# Nanobody mutations at a strand surface of a Mycobacteriales acyl dehydratase

A glutamate flanked by opposite binder charges, an arginine and an aspartate, distinguishes this site on an acyl dehydratase from Mycobacteriales. It lies among β-strands that mix hydrophobic and charged side chains, with loops at their edge. The binder is a 121-residue nanobody. All structures here are modelled, and every binding effect is a prediction rather than a measurement.

Target sequence: MSDASDRLWADDLSVGQIFEFGAHFVSEDELVDFARAWDPQDFHTDPDVAGRGPYGGLIASGLHTMSIYQKLNVTGVLNNWRVIAGKRLGDVEFLRPVRPGDTLTGSTVIDAIEFDDRDRALVTSSAELRNAEGKPVMRTVVEAYVHARPGRAHT

Starting nanobody: EVQLVESGGGLVQPGGSLTLSCAASGFTVSVNDVAWYRQAPGKKRELVAGIVGDWRIVYADSVKGRFTISRDNAKNSVYLQMNSLRAEDTAVYYCAAVVFDPALGETFRYWGQGTLVTVSS

Predicted starting complex, target first:
């Protein structure tokens, strides 16, 4: 994590800018523990039921995949921005199952930066989470408020 | 071993064109983020163009409509077609990729050594 004085203001971001995530390995224990707590459907928690089902084995809850995205986005991107608050996590599309043993990574791209009269900007970005083979598993569009430089003209 | 080797830089007059090439080895360009960056003397390295996985192509505003990024999966190479070149395009251009290393379980960014583009009369 960079020093607070090195974190980016909204003024330092550009539409089209790419930020890459680190990586997150998905263990079976993590996958099952998450599902038992937050999404306890049989095909997320019971290997025998999942094995007999259409997926042929355990798959991660979509909510777990979203949580991994948030972790990667925070640790790889948002911790380097002067973030105020998240406004929207939307347009979530699950494209491929996540399985025990997968490693997830991805990228985010800035779609829009909208400055307002309160020394901040609403930053809209799109993200894609991918497995180790480079296949997409999830996409989303996120809105977050980021501090703008105080006392500067904004356009 | 991951390697990126740029070629195609040189001296060109304003309004001219150049094609930069980046030969990749140790990974496949079809499934990774690949991009061209540039660095002018005394300036920070900046994104020029990128191919984000199998999803999106992005360009810096300063080059939109003039530069085109592409990849050739059969040759495992990335290209930057630069048209309508301007003096401010003078920089060292770097090919970059972000690649997952399965042995370490991590992603890494790799850079080529760069190729110089000089736009002057």
């Amino acid at each position: 994590m960079s020093d607070a004085s090195d974190r980016l203001w909204a003024d330092d971001l550009s539409v089209g800018q790419i930020f890459e995530f680190g990586a997150h390995f998905v263990s079976e224990d993590e996958l099952v523990d998450f599902a038992r707590a937050w999404d306890p459907q049989d095909f997320h928690t019971d290997p025998d039921v999942a094995g007999r089902g259409p997926y042929g084995g355990l798959i991660a809850s979509g909510l777990h995949t979203m949580s991994i995205y948030q972790k990667l986005n925070v640790t790889g991107v948002l911790n380097n921005w002067r973030v105020i608050a998240g406004k929207r996590l939307g347009d979530v599309e699950f494209l491929r199952p996540v399985r025990p043993g997968d490693t997830l990574t991805g990228s985010t791209v800035i779609d829009a930066i909208e400055f307002d009269d309160r020394d901040r900007a609403l930053v809209t970005s799109s993200a894609e989470l991918r497995n180790a083979e480079g296949k997409p598993v999830m996409r989303t569009v996120v809105e977050a408020y980021v501090h703008a430089r105080p006392g500067r003209a904004h356009t | 071993e991951v390697q990126l080797v740029e070629s195609g830089g040189g001296l060109v007059q304003p309004g001219g064109s150049l094609t930069l090439s980046c030969a990749a080895s140790g990974f496949t360009v079809s499934v990774n983020d690949v991009a061209w960056y540039r660095q002018a003397p005394g300036k920070k390295r900046e994104l020029v163009a990128g191919i984000v996985g199998d999803w999106r192509i992005v360009y810096a505003d300063s080059v939109k409509g003039r530069f085109t990024i592409s990849r050739d999966n059969a040759k495992n190479s990335v290209y930057l077609q630069m048209n309508s070149l301007r003096a401010e395009d003078t920089a060292v251009y770097y090919c970059a990729a972000v690649v997952f290393d399965p042995a370490l379980g991590e992603t890494f960014r790799y850079w080529g050594q760069g190729t110089l583009v000089t736009v002057s009369s």

Numbering is sequential along each chain and follows no antibody scheme. In the starting binder, D33 of CDR1 sits near that glutamate, target E20, while forming a salt bridge with target R130 and a hydrogen bond to target S107. CDR2 covers the strands around target I18, V109 and A127, and CDR3 extends from target E20 to the adjoining loops. Each mutant is built on and compared with the baseline, the best design so far.

## CDR2 and CDR3 across the strands and loops

The model output for R56→N + V98→N + F100→M is impaired binding. In the baseline, R56 of CDR2 packs against target V109 and pairs with target D111. In CDR3, V98 rests on target E20, and F100 on target A23, T103 and A132. The mutant cannot be placed reliably, so its contacts are unknown, and no single mutation can be blamed.

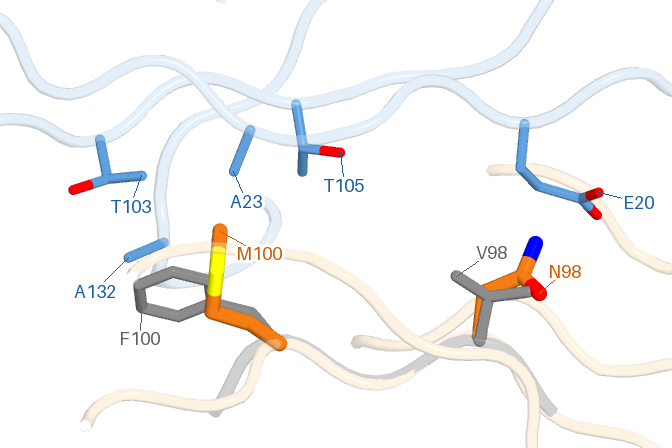
F100→M and V98→N are overlaid on the baseline pose near target E20, A23, T103 and A132, with old side chains gray, new ones orange and target residues blue. In every panel, a dashed line is a polar contact in that particular model; the text goes by what most predictions agree on, which may be fewer bonds.

In terms of predicted binding, V52→Y is a step backward from the baseline. This CDR2 valine makes a hydrophobic contact with target I18. No dependable pose emerges with tyrosine, whose ring may be too large for the space.

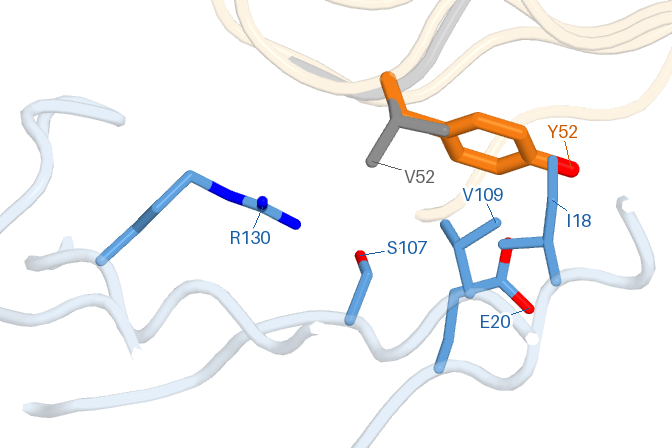
V52→Y is overlaid on the baseline pose near target I18, S107 and V109.

F100→S is flagged as probably looser than the baseline in the model. The CDR3 phenylalanine covers target A23, T103 and A132, whose methyl groups suit a nonpolar partner. The mutant's placement is uncertain, but a small, polar serine presumably leaves this patch uncovered.

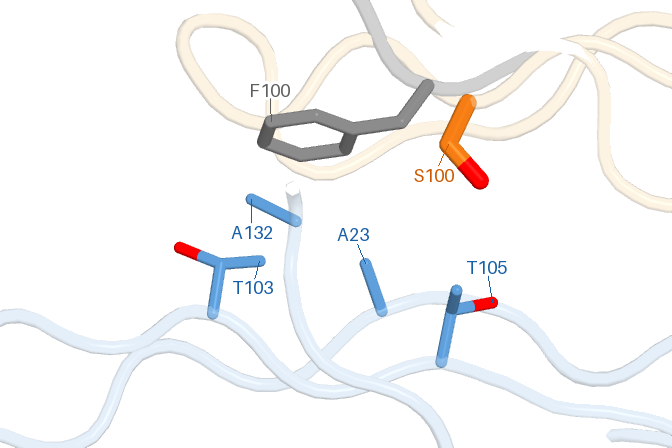
F100→S is shown with target A23, T103, T105 and A132.

Compared with the baseline, R56→K produces tighter predicted binding. Where the CDR2 arginine lies against target V109 and forms a salt bridge with D111, lysine only grazes target V109, D111 and S126. Binder V58 also loses contact with target G16. The positive charge is preserved, but the contacts do not explain the gain. K56 is carried forward.

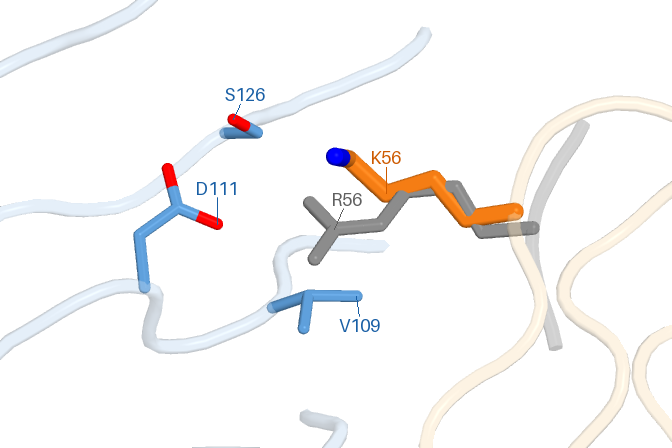
R56→K is shown with target V109, D111 and S126.

## Polar contacts around target E20 and S107

D33→A + E106→S + R109→S is expected to weaken binding. Alanine at binder position 33 packs against target E20 without charge repulsion, but gives up the bonds to target S107 and R130. In CDR3, E106 loses a glancing contact with target A23 and R109 loses its salt bridge to target E20, and neither serine engages steadily. Binder W55 gains target S107 and V109, V58 regains target G16, and V52 loses target V109. The lost polar bonds may outweigh the new packing, although the mutations cannot be separated.

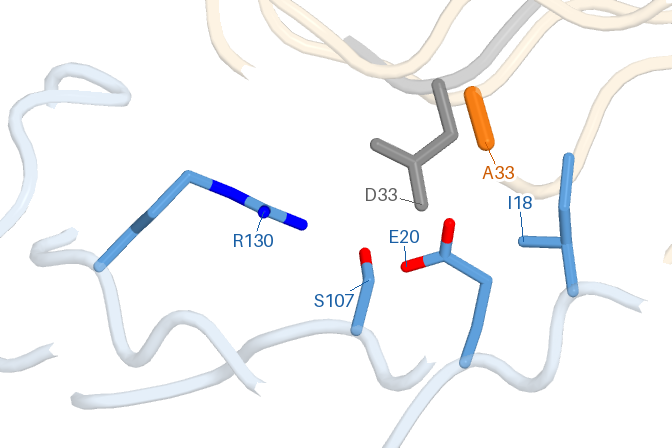
D33→A is shown with target I18, E20, S107 and R130.

For V52→Q, the model returns impaired binding. The CDR2 valine touches target I18 and V109. Glutamine keeps the latter contact and hydrogen-bonds to the target S107 side chain and the backbone of S107 and S126. Binder N32, D33 and L47 gain contacts with target R130, I18 and G16, respectively, but binder positions 52 and 58 both leave I18. The new bonds plausibly fail to repay that loss and the cost of burying an amide.

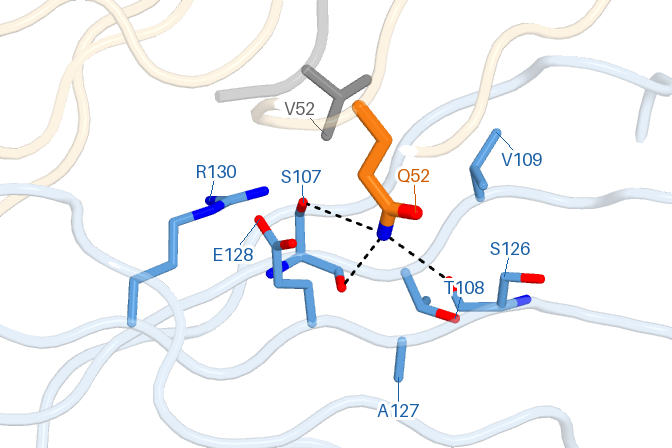
V52→Q is shown with target S107, V109 and S126.

## The strand face and its loop border

In predicted binding, W55→E + V98→H + G105→I is a large step backward. W55 of CDR2 spans target S126, A127, E128 and R139, while in CDR3 V98 meets target E20 and G105 skims target A23. The mutant has no reliable pose. Replacing a broad ring with an acid beside target E128 could be costly, but the other mutations may contribute.

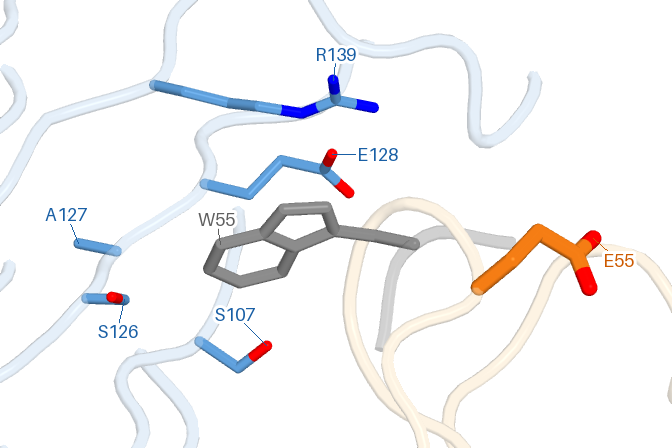
W55→E is overlaid on the baseline pose near target S126, A127, E128 and R139.

The model flags V58→L as probably far looser than the baseline. This CDR2 valine sits against target I18, and the leucine mutant cannot be positioned with confidence. Both residues are hydrophobic, which suggests that the extra length or different branching fits poorly.

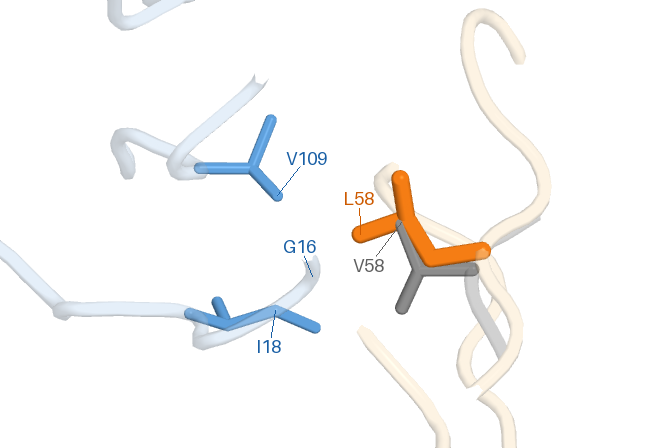
V58→L is shown with target G16, I18 and V109.

Against the baseline, G53→D + V98→S + T107→S gives much looser computed binding. Before mutation, G53 of CDR2 lightly touches target R130, and V98 contacts target E20. T107 of CDR3 hydrogen-bonds to the target F21 backbone and leans on target T105. The new contacts are unresolved. Both serines remove packing surface and aspartate adds bulk and charge, any of which might matter.

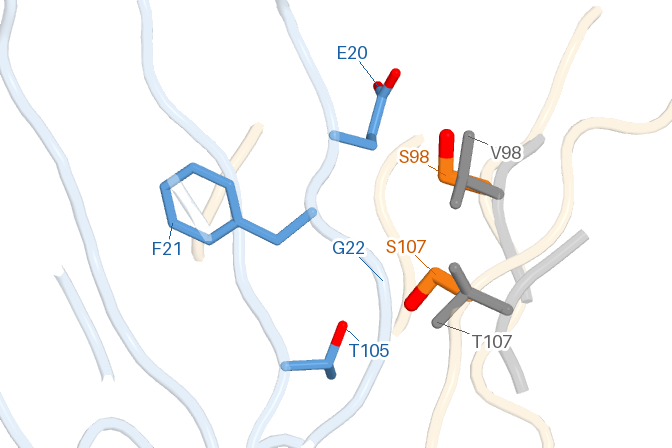
T107→S and V98→S are overlaid on the baseline pose near target E20, F21, G22 and T105.

The expectation is that V31→F + D33→S + F100→L leaves binding about unchanged. In CDR1, V31 packs against target G134, whereas phenylalanine only brushes target E133 and G134. S33 trades the aspartate's bonds to target S107 and R130 for a hydrogen bond to E20. L100 keeps target T103 and A132 but loses A23. Binder V52 also leaves target V109, and the salt bridge from binder R109 to target E20 disappears. Relief of charge repulsion may offset these losses. The baseline is retained.

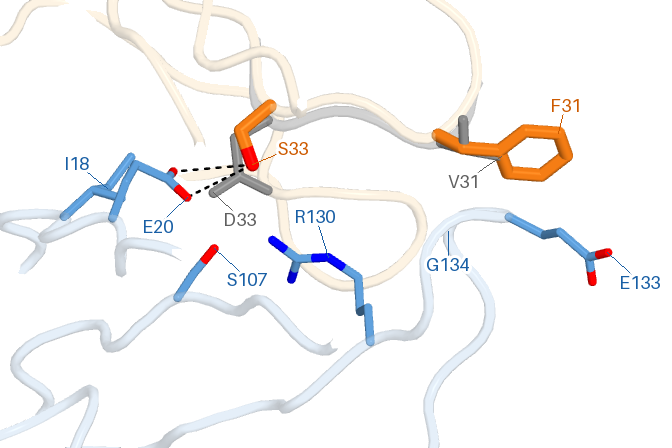
D33→S and V31→F are shown with target E20, S107, R130 and G134.

The model output for T107→V is improved binding. This CDR3 position gives up its hydrogen bond to the target F21 backbone, keeps target T105 and adds packing against G22. Elsewhere, binder V52 loses target V109. Valine has a methyl in place of threonine's hydroxyl, so a nonpolar group of similar shape appears to suit this loop edge. V107 joins K56 in the baseline.

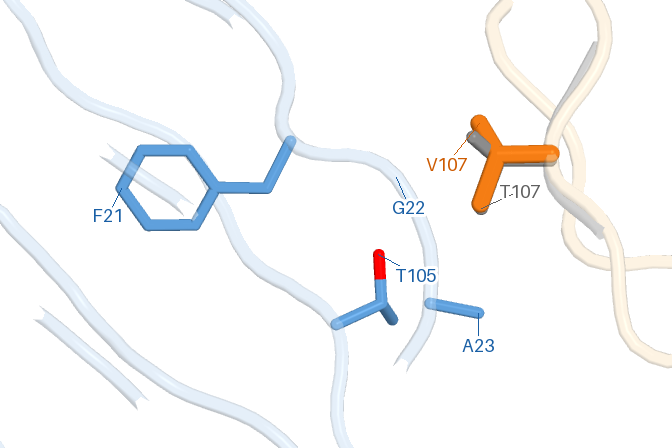
T107→V is shown with target F21, G22, A23 and T105.

## The strand carrying target I18 and E20

For modelled binding, V52→I + V98→N + R109→A is a major setback. The baseline has V52 on target I18, with V98 and R109 meeting target E20 through packing and a salt bridge. No trustworthy pose is obtained for the mutant. Crowding at position 52 and added polarity at 98 are possible causes, but neither is isolated.

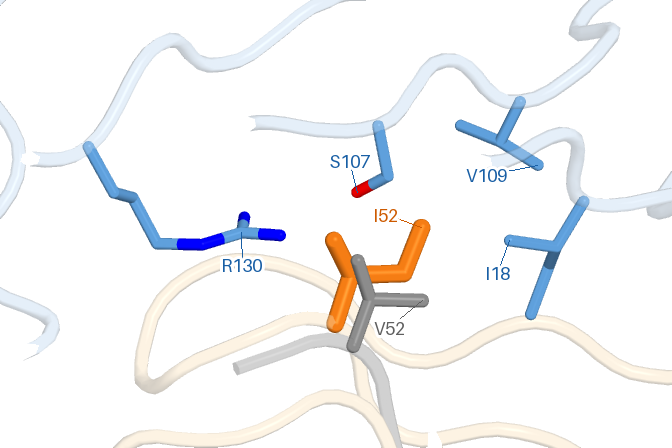
V52→I is shown with target I18, S107, V109 and R130.

R109→Y is flagged in the prediction as probably far looser than the baseline. Tyrosine packs against target E20 in place of the CDR3 salt bridge. Binder K56 gains a salt bridge with target D111, while F100 loses target A23. An earlier mutant loses the E20 bridge at no evident net cost, so the bulky ring may matter more than the missing charge.

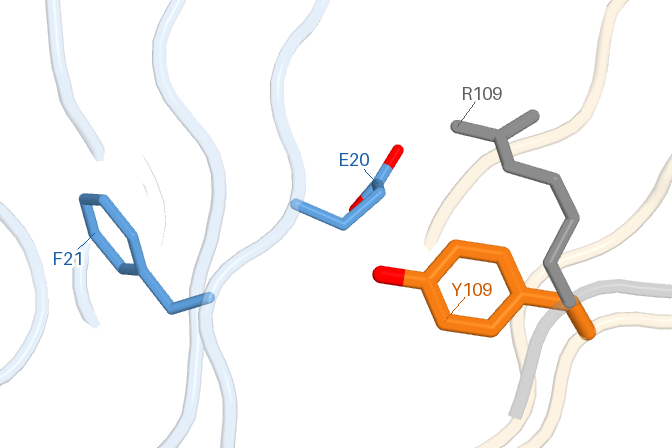
R109→Y is shown with target E20 and F21.

## Surfaces around target E128 and E20

Relative to the baseline, W55→N yields much looser predicted binding. The CDR2 tryptophan lies across target S126, A127, E128 and R139, and the mutant has no well-defined placement. This single mutation suggests that the broad indole surface anchors the interface in a way a small amide cannot.

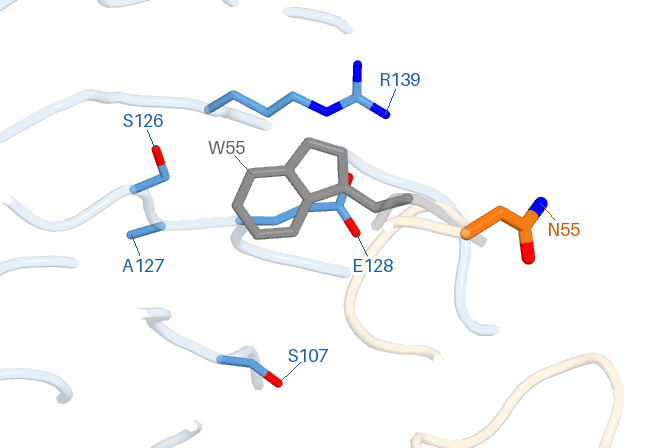
W55→N is overlaid on the baseline pose near target S126, A127, E128 and R139.

W55→N + K56→T + E106→W is expected to weaken binding greatly. Besides the tryptophan at 55, it replaces a lysine resting on target V109 and a CDR3 glutamate that just reaches target A23. The resulting pose is uncertain. W55→N alone causes a large predicted loss, so little can be inferred about its companions except that they do not rescue it.

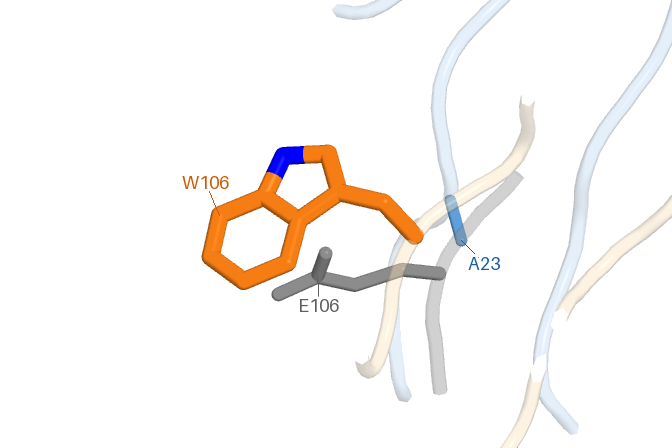
E106→W is overlaid on the baseline pose near target A23.

For V31→G + V98→A + R109→S, the model reports improved binding. Position 31 of CDR1 exchanges a marginal contact with target E133 for equally faint ones with R130 and G134. In CDR3, A98 still meets target E20, while S109 forfeits the salt bridge and makes no steady contact. Binder D33 now packs against target E20, V52 regains target V109, and K56 pairs with target D111, although framework L47 leaves target I18. Smaller side chains may let the nanobody settle more favorably, but none can be credited alone. All three are carried forward.

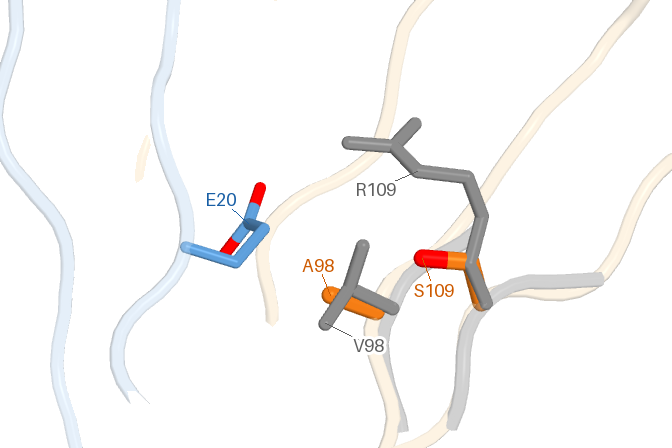
V98→A and R109→S are shown with target E20.

In terms of predicted binding, D33→G + G53→Y + W55→K falls far behind the baseline. It removes the aspartate contacting target E20, S107 and R130, inserts a ring where glycine grazes target E128 and R130, and replaces tryptophan with a positive charge near target R139. Each could plausibly hurt, and without a reliable pose the new contacts remain unknown.

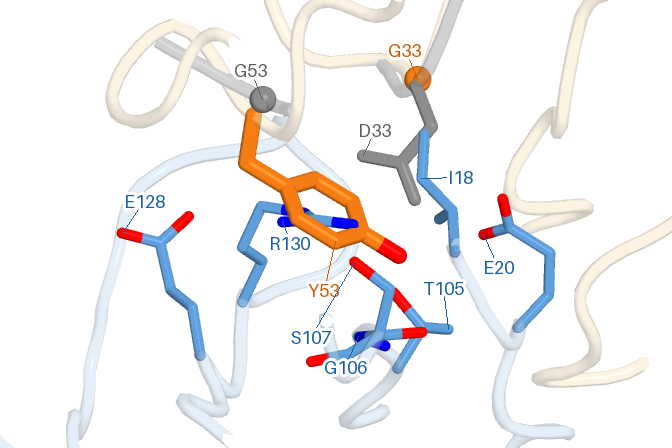
D33→G and G53→Y are overlaid on the baseline pose near target E20, S107, E128 and R130.

## The whole interface

The best design carries V31→G + R56→K + V98→A + T107→V + R109→S. It is predicted to bind far better than the start, and its interface is modelled with confidence.

Final nanobody: EVQLVESGGGLVQPGGSLTLSCAASGFTVSGNDVAWYRQAPGKKRELVAGIVGDWKIVYADSVKGRFTISRDNAKNSVYLQMNSLRAEDTAVYYCAAAVFDPALGEVFSYWGQGTLVTVSS

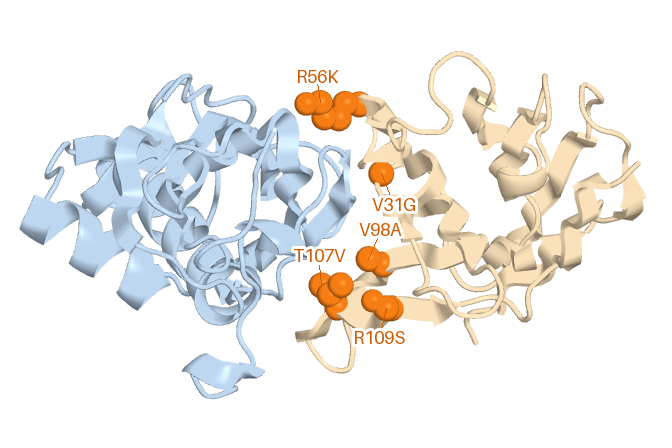
The final complex is shown with the target pale blue, the binder pale orange and side chains that differ from the start as orange spheres.

The predictions favor a broad aromatic at binder position 55, over target S126 to E128 and R139, and compact valines at 52 and 58, against target I18 and V109. Lysine is preferred to arginine at 56, near target D111. In CDR3, they favor a sizeable hydrophobe at 100 and valine at 107. Aspartate at 33 links target S107 and R130, although serine there is tolerated in a combination that includes leucine at 100. Small residues at 31, 98 and 109 are favored as a set, with no need for a salt bridge to target E20.

The predictions argue against longer side chains at 52 and 58, small polar residues at 55 and 100, and tyrosine at 109. On this surface, they tend to favor well-fitted nonpolar packing over additional hydrogen bonds.